Interviewer: The target is a BD-FAE-like domain-containing protein from Bacillales.

Target sequence: MSDSTSEILLWPEGAPLAKGAERDDCPSITPYLVQANKPVAAVVICPGGGYWLKAPHEGEPIARWLNSIGISAFVLHYRTADADYHYPCPLLDAQRAIRTVRCRAEEWNVDPDRIGILGFSAGGHLAGSIATLANVSFAEGHPLDAIDSLDAKPNALVLGYPVITMGDGSHSGSFDNLLKGQTDPAIRVRFSLERNVDASTPQAFLWHTADDEGVPVTNSLLFAEALTKYGVPYDLHVFRKGAHGLGLAEDDAHVGKWTVVCAQWLQAIGFASIPVTAP

Starting binder: MKTPREKLYDEFFEEYVKELTEEDFRKGEKEEFREYLLSYKDKNYFDYMSELEFKYYFESFFEFFEERKK

A model of the two together, with the target as the first chain:
């Protein structure tokens, strides 16, 4: 049997607000598990793509990198606008992913107190939303099950070139896809994530490039400023130059070092078990 | 009922590519497809696209192109 990375449906009997039962209607996670004698940390990965798609280079390659430092990973296949899914669906899917990993932690040899969330671009906005709005109910009358009773709050947050703000520097395409048909200013302000940070926000690692033309670096700067205000520990790494959407940035000798500094941060907070740097 | 992705691909196929062979499309229409995606205002789905995202869309459209030429 060669298919060891099969998707696991978040709702085997049908997701909240699903319009059908096709692949695009059925949000899932793909596990990338590390073998270890003790429970390991886990990270749910939210690939970017403007809330329109889920970019493959921000999924599996990230999971494999996390595996290389002893962290189990779950790539989230959240519902997106290319299949006509909008708020609240991506948020429901990400909350369910965290809860599912927590629910099945023993089965997957995961420490349920070391579950992080990671996202890039619009996937960073999704990850940050779960970190700052962890247990806000987005349910619309869907029957609750035992998984829904579990905490959706991640224990750590990792953001690569994230969409954050609805203000100056906003990535309007992401918000149009997420909030199609939502004109209520309160809903739109809610998704300017720098406004949602508080003292309970999980510790965070952010990286960005200073000349990002797609999502201005001010998005990361605003979030970091909010983290500072509330005393939330964080790392912020800004590289001088690099295009939006580089993922691992393997072909950039400078920007690609984000994985080295992020691995060191993950080790410092007790998530990583294997150092990536050896002079 | 067609998804937004299917409608977008149908519109591009009908407007630009249905008269092309696979060889001609692969040679000449990559930048036209990029410009189409970036100009797709009525749906407001795009306002910036990384090179890696574009590569994904182009390959995904090619699979659709094969189906429509049958």
């Amino acid at each position: 049997m060669s298919d060891s990375t099969s998707e696991i449906l978040l709702w085997p009997e049908g997701a909240p607000l699903a319009k059908g039962a096709e692949r695009d209607d059925c949000p899932s996670i793909t596990p990338y598990l590390v073998q270890a004698n003790k429970p390991v940390a886990a990270v749910v990965i939210c690939p970017g793509g403007g809330y329109w798609l889920k970019a493959p280079h921000e999924g599996e390659p990230i999971a494999r990198w996390l595996n290389s430092i002893g962290i189990s990973a779950f790539v989230l296949h959240y519902r997106t606008a290319d299949a006509d899914y909008h708020y609240p669906c991506p948020l429901l899917d990400a909350q369910r992913a965290i809860r599912t990993v927590r629910c099945r932690a023993e089965e997957w040899n995961v420490d349920p107190d070391r579950i992080g969330i990671l996202g890039f671009s619009a996937g960073g906005h999704l990850a940050g939303s779960i970190a700052t709005l962890a247990n806000v109910s987005f349910a619309e009358g869907h029957p609750l099950d035992a998984i829904d009773s579990l905490d959706a709050k991640p224990n750590a947050l990792v953001l690569g070139y994230p969409v954050i703000t609805m203000g100056d520097g906003s990535h309007s395409g992401s918000f149009d896809n997420l909030l199609k048909g939502q004109t209520d200013p309160a809903i739109r302000v809610r998704f300017s994530l720098e406004r949602n940070v508080d003292a309970s926000t999980p510790q965070a690692f952010l990286w960005h490039t200073a000349d990002d033309e797609g999502v201005p670096v001010t998005n990361s700067l605003l979030f970091a400023e909010a983290l500072t205000k509330y005393g939330v520990p964080y790392d912020l790494h800004v590289f001088r130059k690099g295009a939006h959407g580089l993922g691992l940035a393997e072909d950039d000798a400078h920007v690609g070092k984000w994985t080295v500094v992020c691995a060191q941060w993950l080790q410092a907070i007790g998530f990583a078990s294997i150092p990536v740097t050896a002079p | 009922m067609k998804t937004p992705r299917e409608k977008l691909y149908d519109e591009f196929f009908e407007e630009y590519v249905k008269e092309l062979t696979e060889e001609d499309f692969r040679k000449g229409e990559k930048e036209e497809f990029r410009e189409y995606l970036l100009s797709y205002k009525d749906k407001n789905y795009f306002d910036y696209m990384s090179e890696l995202e574009f590569k994904y869309y182009f390959e995904s459209f090619f699979e659709f192109f094969e189906e429509r030429k049958k």

Designer: All structures here, and all verdicts on whether a change strengthens, weakens or maintains binding, are computed rather than measured.

Interviewer: The first trial changes the binder by Arg5→Tyr/Leu8→Val/Glu53→Gly. What happens?

Designer: It badly underperforms in silico, with no reliable binding mode. Arg5, in helix 1, forms salt bridges with the target's Asp24 and Asp82, which neutral tyrosine cannot replace. Leu8 and Glu53 only graze the target, so the lost charge is a plausible cause. The starting design remains the template.

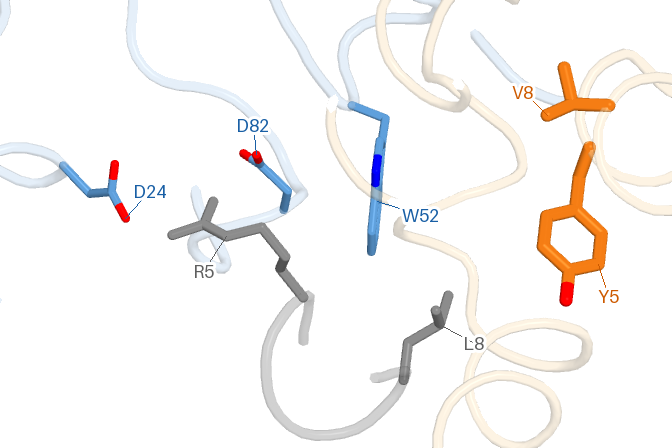
Arg5→Tyr/Leu8→Val overlaid on the earlier pose near target Asp24, Trp52 and Asp82, with old side chains gray, new ones orange and target residues blue. Here and below, any dashes link polar atoms that lie close in one sampled model; only those that persist from model to model count as bonds in the text.

Interviewer: And Lys27→Glu/Glu29→Ala/Lys43→Phe?

Designer: That comes out ahead in the prediction and becomes the template. None of these positions, in helix 2 and a loop, contacts the target consistently before or after. Elsewhere, binder Tyr45 gains packing on target Gly173, but Asn44 and Asp47 lose hydrogen bonds to target Asp176 and His171, and Glu53 nears the target's similarly charged Glu58. These shifts don't explain the gain.

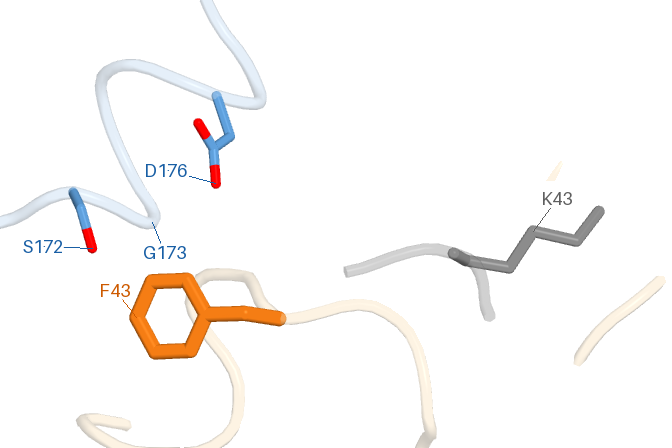
Lys43→Phe with target Ser172, Gly173 and Asp176.

Interviewer: What about Thr3→Gln/Glu53→Met?

Designer: The pair is predicted to be very harmful, leaving the binder's placement uncertain. Thr3, just before helix 1, rests on target Ala83, where longer glutamine may fit poorly. Methionine removes the like charge near target Glu58, but any benefit is hidden.

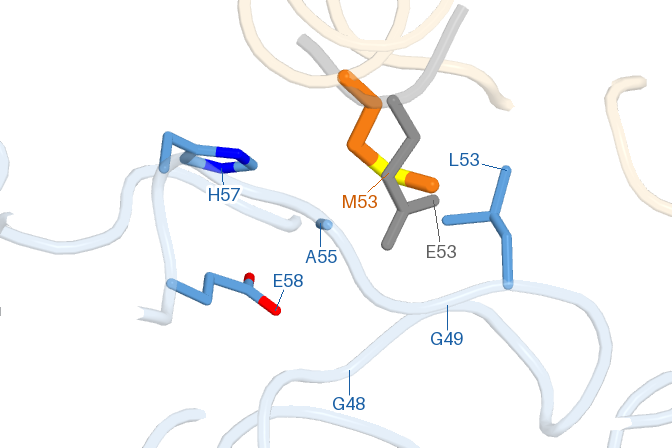
Glu53→Met with target Leu53, Ala55, His57 and Glu58.

Interviewer: Next, Arg5→His/Tyr57→Gly.

Designer: It falls far behind in the prediction, without a dependable pose. Histidine is shorter than arginine and mostly neutral, a poor partner for the target's aspartates. Tyr57, in helix 4, hydrogen-bonds to target Trp52 and lies against it and Leu53. Glycine offers no side chain and tends to weaken helices.

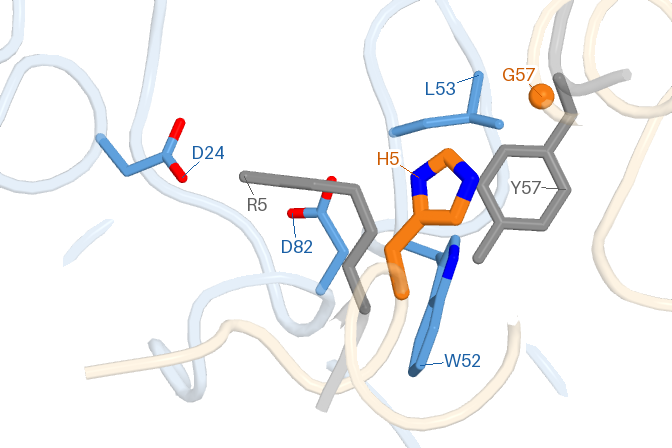
Arg5→His/Tyr57→Gly overlaid near target Asp24, Trp52, Leu53 and Asp82.

Interviewer: How does Pro4→Val/Ser50→Asn/Leu52→Met fare?

Designer: It underperforms heavily in silico, and no convincing complex emerges. Pro4 begins helix 1, nestled against target Trp52, Asp82, Ala83 and Asp84, and valine may not reproduce its rigid fit. Leu52 meets target His57, while Ser50 brushes His244 and Gly245, so the cause could lie there too.

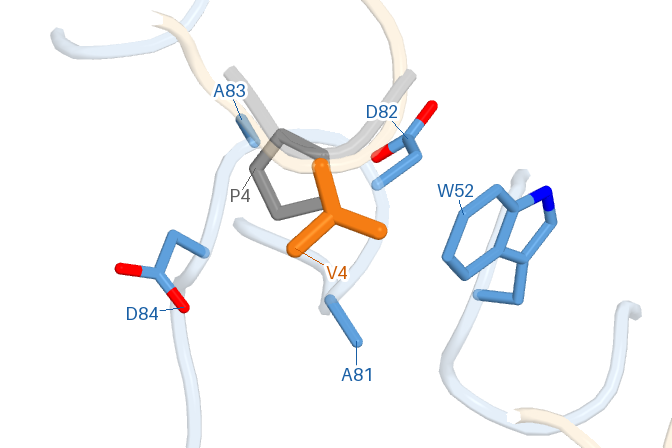
Pro4→Val with target Trp52, Asp82, Ala83 and Asp84.

Interviewer: And Arg5→Tyr/Tyr45→Gln/Tyr57→Gly?

Designer: These are predicted to be severely harmful, with no trustworthy pose. Besides giving up the salt bridges and the Tyr57 ring, they remove Tyr45 from helix 3, where it covers target Gly49, Gly50, Trp52 and Gly173. Glycines expose backbone that a flat ring probably covers better than flexible glutamine.

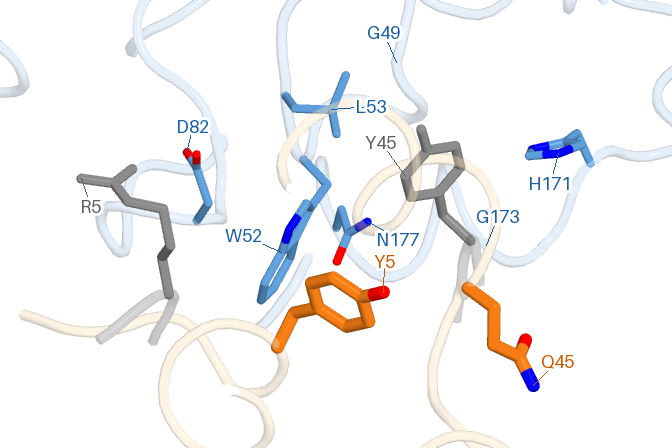
Tyr45→Gln/Arg5→Tyr overlaid near target Gly49, Trp52, Asp82 and Gly173.

Interviewer: What does Tyr16→His/Tyr48→Glu do?

Designer: It outperforms the template by a wide margin in silico and replaces it. Tyr48, in helix 3, simply leans on target His171. Glutamate keeps that contact and hydrogen-bonds to His171, Ser172 and the Gly173 backbone, suggesting this patch suits a carboxylate acceptor. Binder Asn44 also regains its bond to target Asp176, and Tyr45 gains one to the Gly49 backbone. Position 16 makes no lasting contact, so Glu48 is the likelier contributor, though it isn't tested alone.

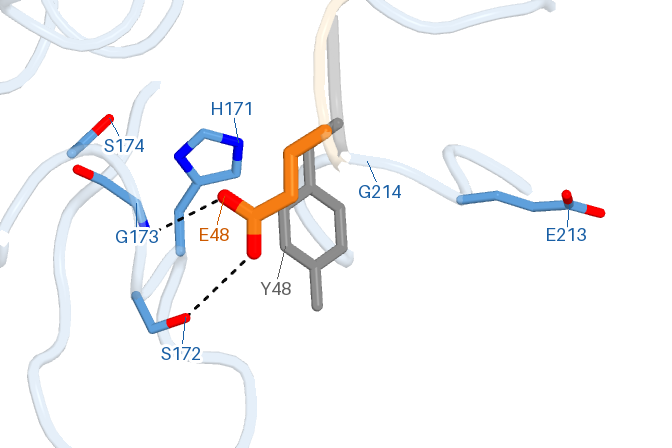
Tyr48→Glu with target His171, Ser172 and Gly173.

Interviewer: Then Thr3→Ala/Ser50→Leu/Glu53→Thr?

Designer: The prediction puts it far behind and cannot place it reliably. Alanine offers less surface to target Ala83, leucine may crowd the loop where Ser50 meets target His244, and threonine suits a helix less well than glutamate.

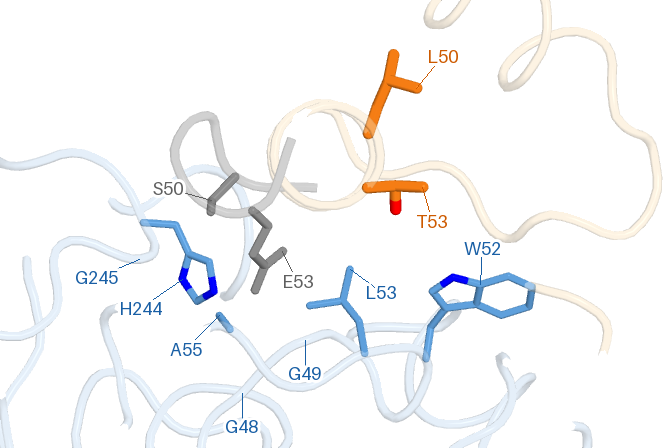
Glu53→Thr/Ser50→Leu overlaid near target Gly49, Ala55, His244 and Gly245.

Interviewer: What about Phe46→Asn/Leu52→Asp?

Designer: This trial underperforms sharply in silico, with no settled pose. Phe46, in helix 3, sits against target Trp52, and Leu52, in helix 4, against His57. Smaller polar groups probably sacrifice hydrophobic contact with those rings.

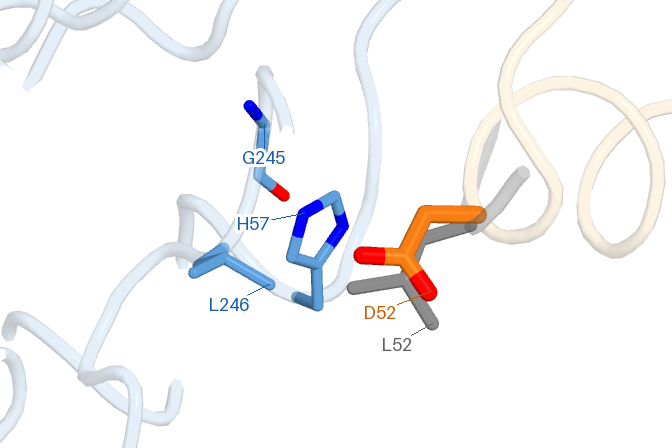
Leu52→Asp overlaid near target His57, Gly245 and Leu246.

Interviewer: Next is Tyr45→Asn/Glu53→Ala.

Designer: It is predicted to be very harmful, and the binding mode becomes unclear. Asparagine is probably too short to cover target Trp52 and reach the Gly49 backbone as tyrosine does. Removing the charge near target Glu58 brings no rescue.

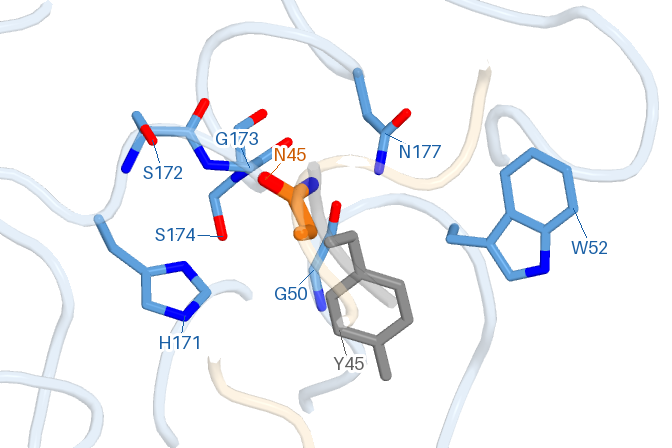
Tyr45→Asn overlaid near target Gly50, Trp52 and Gly173.

Interviewer: And Tyr45→Phe/Tyr56→Ile?

Designer: It comes out far behind in the prediction. Phe45 still lies on target Gly49, Gly50 and Trp52 and picks up His171, but loses Gly173 and, lacking a hydroxyl, the Gly49 hydrogen bond. In helix 4, Ile56 keeps target Pro56 but loses Leu53. Either the hydroxyl or the Tyr56 ring could account for the drop.

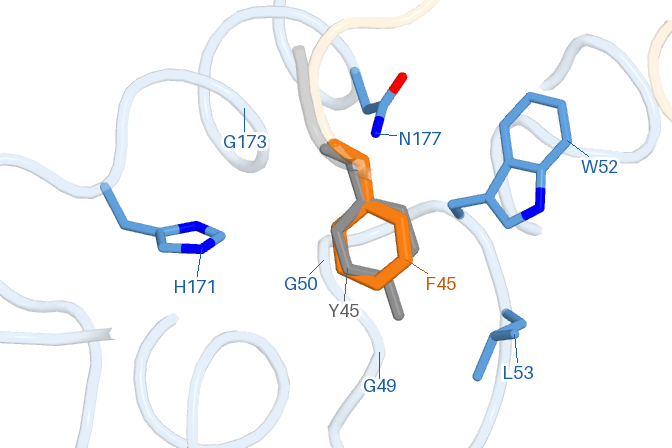
Tyr45→Phe with target Gly49, Gly50, Trp52, His171 and Gly173.

Interviewer: How about Tyr9→Phe/Phe25→Val/Asp47→Lys?

Designer: The set is predicted to be very helpful and becomes the template. These positions, in helices 1, 2 and 3, have no persistent target contact before or after, so the interface doesn't explain it. Effects on the binder's fold or charge are possible, but speculative.

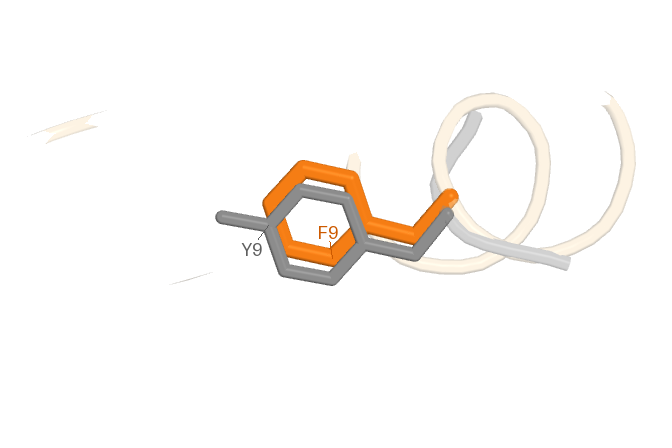
Tyr9→Phe, with no target residue near enough to be drawn.

Interviewer: What happens with Tyr45→Met/Tyr56→Gln?

Designer: It greatly underperforms in silico, with no credible pose. The template's Tyr45 now also touches target Leu53 and His171, and methionine has neither its flat face nor its hydroxyl. Glutamine likewise removes the ring lying over target Leu53 and Pro56.

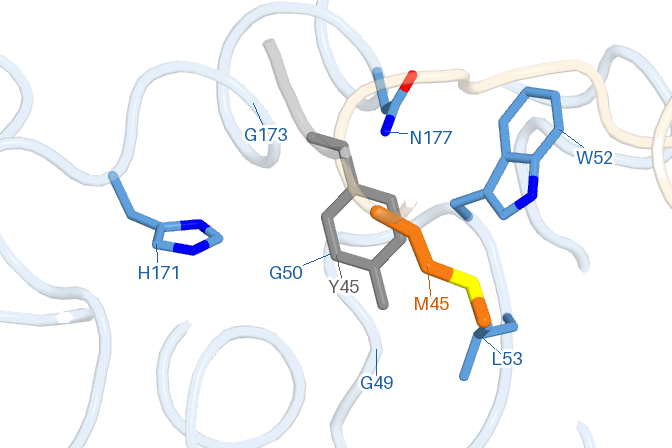
Tyr45→Met overlaid near target Gly49, Trp52, Leu53 and His171.

Interviewer: And Phe43→Leu/Glu53→Trp/Tyr57→Phe?

Designer: Far behind in the prediction, and without a reliable placement. In this template, Phe43 rests on target Trp52 and Asn177, which leucine may cover less well. Phe57 lacks the hydroxyl to bond with Trp52, and tryptophan at binder position 53 adds considerable bulk. Their effects can't be separated.

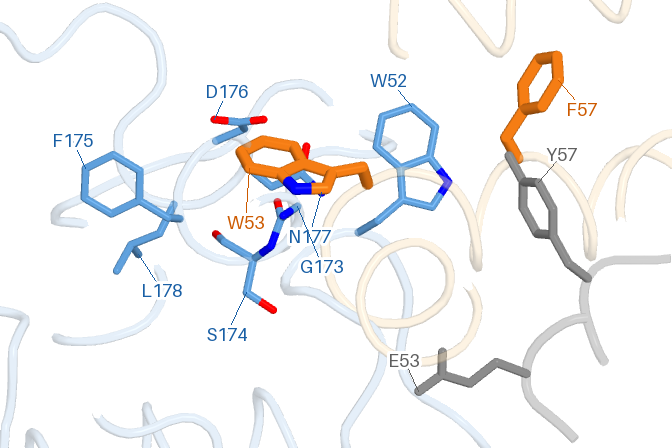
Glu53→Trp/Tyr57→Phe overlaid near target Trp52, Asp176 and Asn177.

Interviewer: What about Phe43→Met/Phe46→Asn?

Designer: The pair is predicted to be strongly harmful. Met43 keeps target Trp52 but loses Asn177, and Asn46 makes no stable contact. Binder Asn44 switches its hydrogen bond from target Asp176 to Asn177, and Glu48 loses its bonds to Ser172 and Gly173. The rings may therefore help hold helix 3 in position.

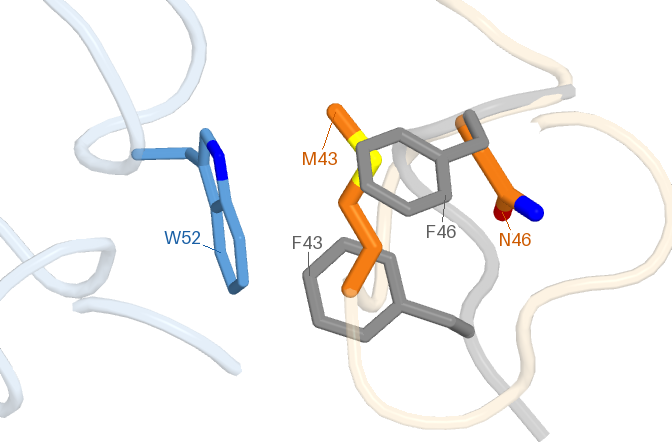
Phe43→Met/Phe46→Asn with target Trp52.

Interviewer: Then Glu48→Gln/Glu53→Asp?

Designer: It underperforms badly in silico, with an uncertain pose. Glutamine keeps the length of Glu48 but loses its charge, probably weakening the bonds to target Ser172 and Gly173. Aspartate keeps the like charge near target Glu58 and is less favorable in a helix, so it may contribute too.

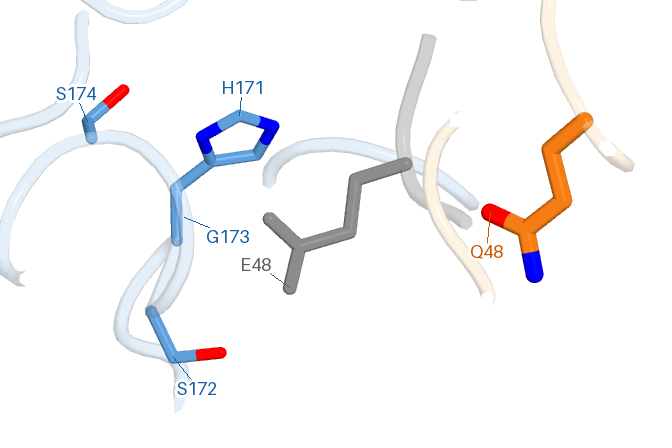
Glu48→Gln overlaid near target His171, Ser172 and Gly173.

Interviewer: And Phe43→Tyr/Tyr45→Asp/Ser50→Gly?

Designer: This lands far behind in the prediction, with no dependable complex. Aspartate puts a short, charged group where Tyr45 covers target Trp52 and the glycines, a plausible cause. Tyr43 also adds a hydroxyl near Trp52 and Asn177, and Gly50 removes the side chain beside target His244.

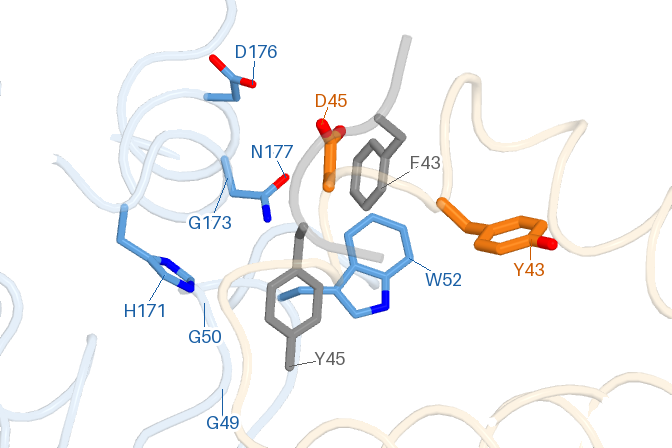
Tyr45→Asp/Phe43→Tyr overlaid near target Gly49, Trp52, Gly173 and Asn177.

Interviewer: Which design is best overall?

Designer: The template carrying Tyr9→Phe/Tyr16→His/Phe25→Val/Lys27→Glu/Glu29→Ala/Lys43→Phe/Asp47→Lys/Tyr48→Glu. It far outperforms the start in silico, with a confidently predicted interface.

Its sequence: MKTPREKLFDEFFEEHVKELTEEDVREGAKEEFREYLLSYKDFNYFKEMSELEFKYYFESFFEFFEERKK

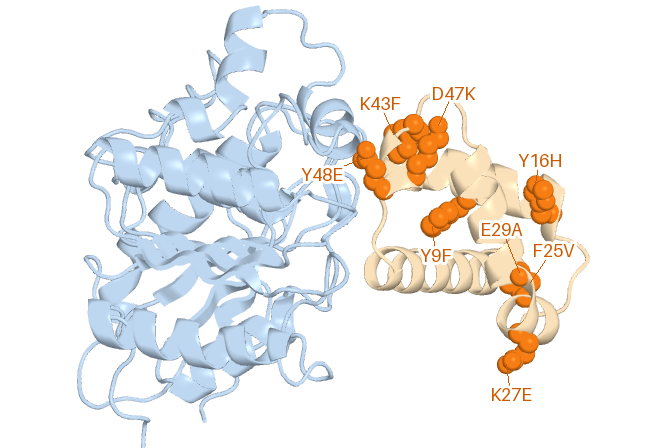
The final complex, with the target pale blue, the binder pale orange and side chains that differ from the start as orange spheres.

Interviewer: What does this target want from a binder?

Designer: The predictions favor surrounding target Trp52 with rings: binder Pro4, Phe43, Tyr45, Phe46 and Tyr57, with the tyrosines also hydrogen-bonding to the Gly49 backbone and Trp52. They favor a positive Arg5 facing target Asp24 and Asp82, an acidic Glu48 at His171, Ser172 and Gly173, and a polar Asn44 at Asp176. Binder Leu52 and Tyr56 supply hydrophobic contact with target His57, Leu53 and Pro56, while the small Thr3 and Ser50 meet Ala83 and His244.

They disfavor shrinking those rings, dropping the hydroxyls of Tyr45 and Tyr57, or neutralizing Arg5 or Glu48. Even Glu53, despite its like-charged neighbor on the target, is never replaced in an improved design. Every trial combines changes, so these preferences for individual positions remain inferences.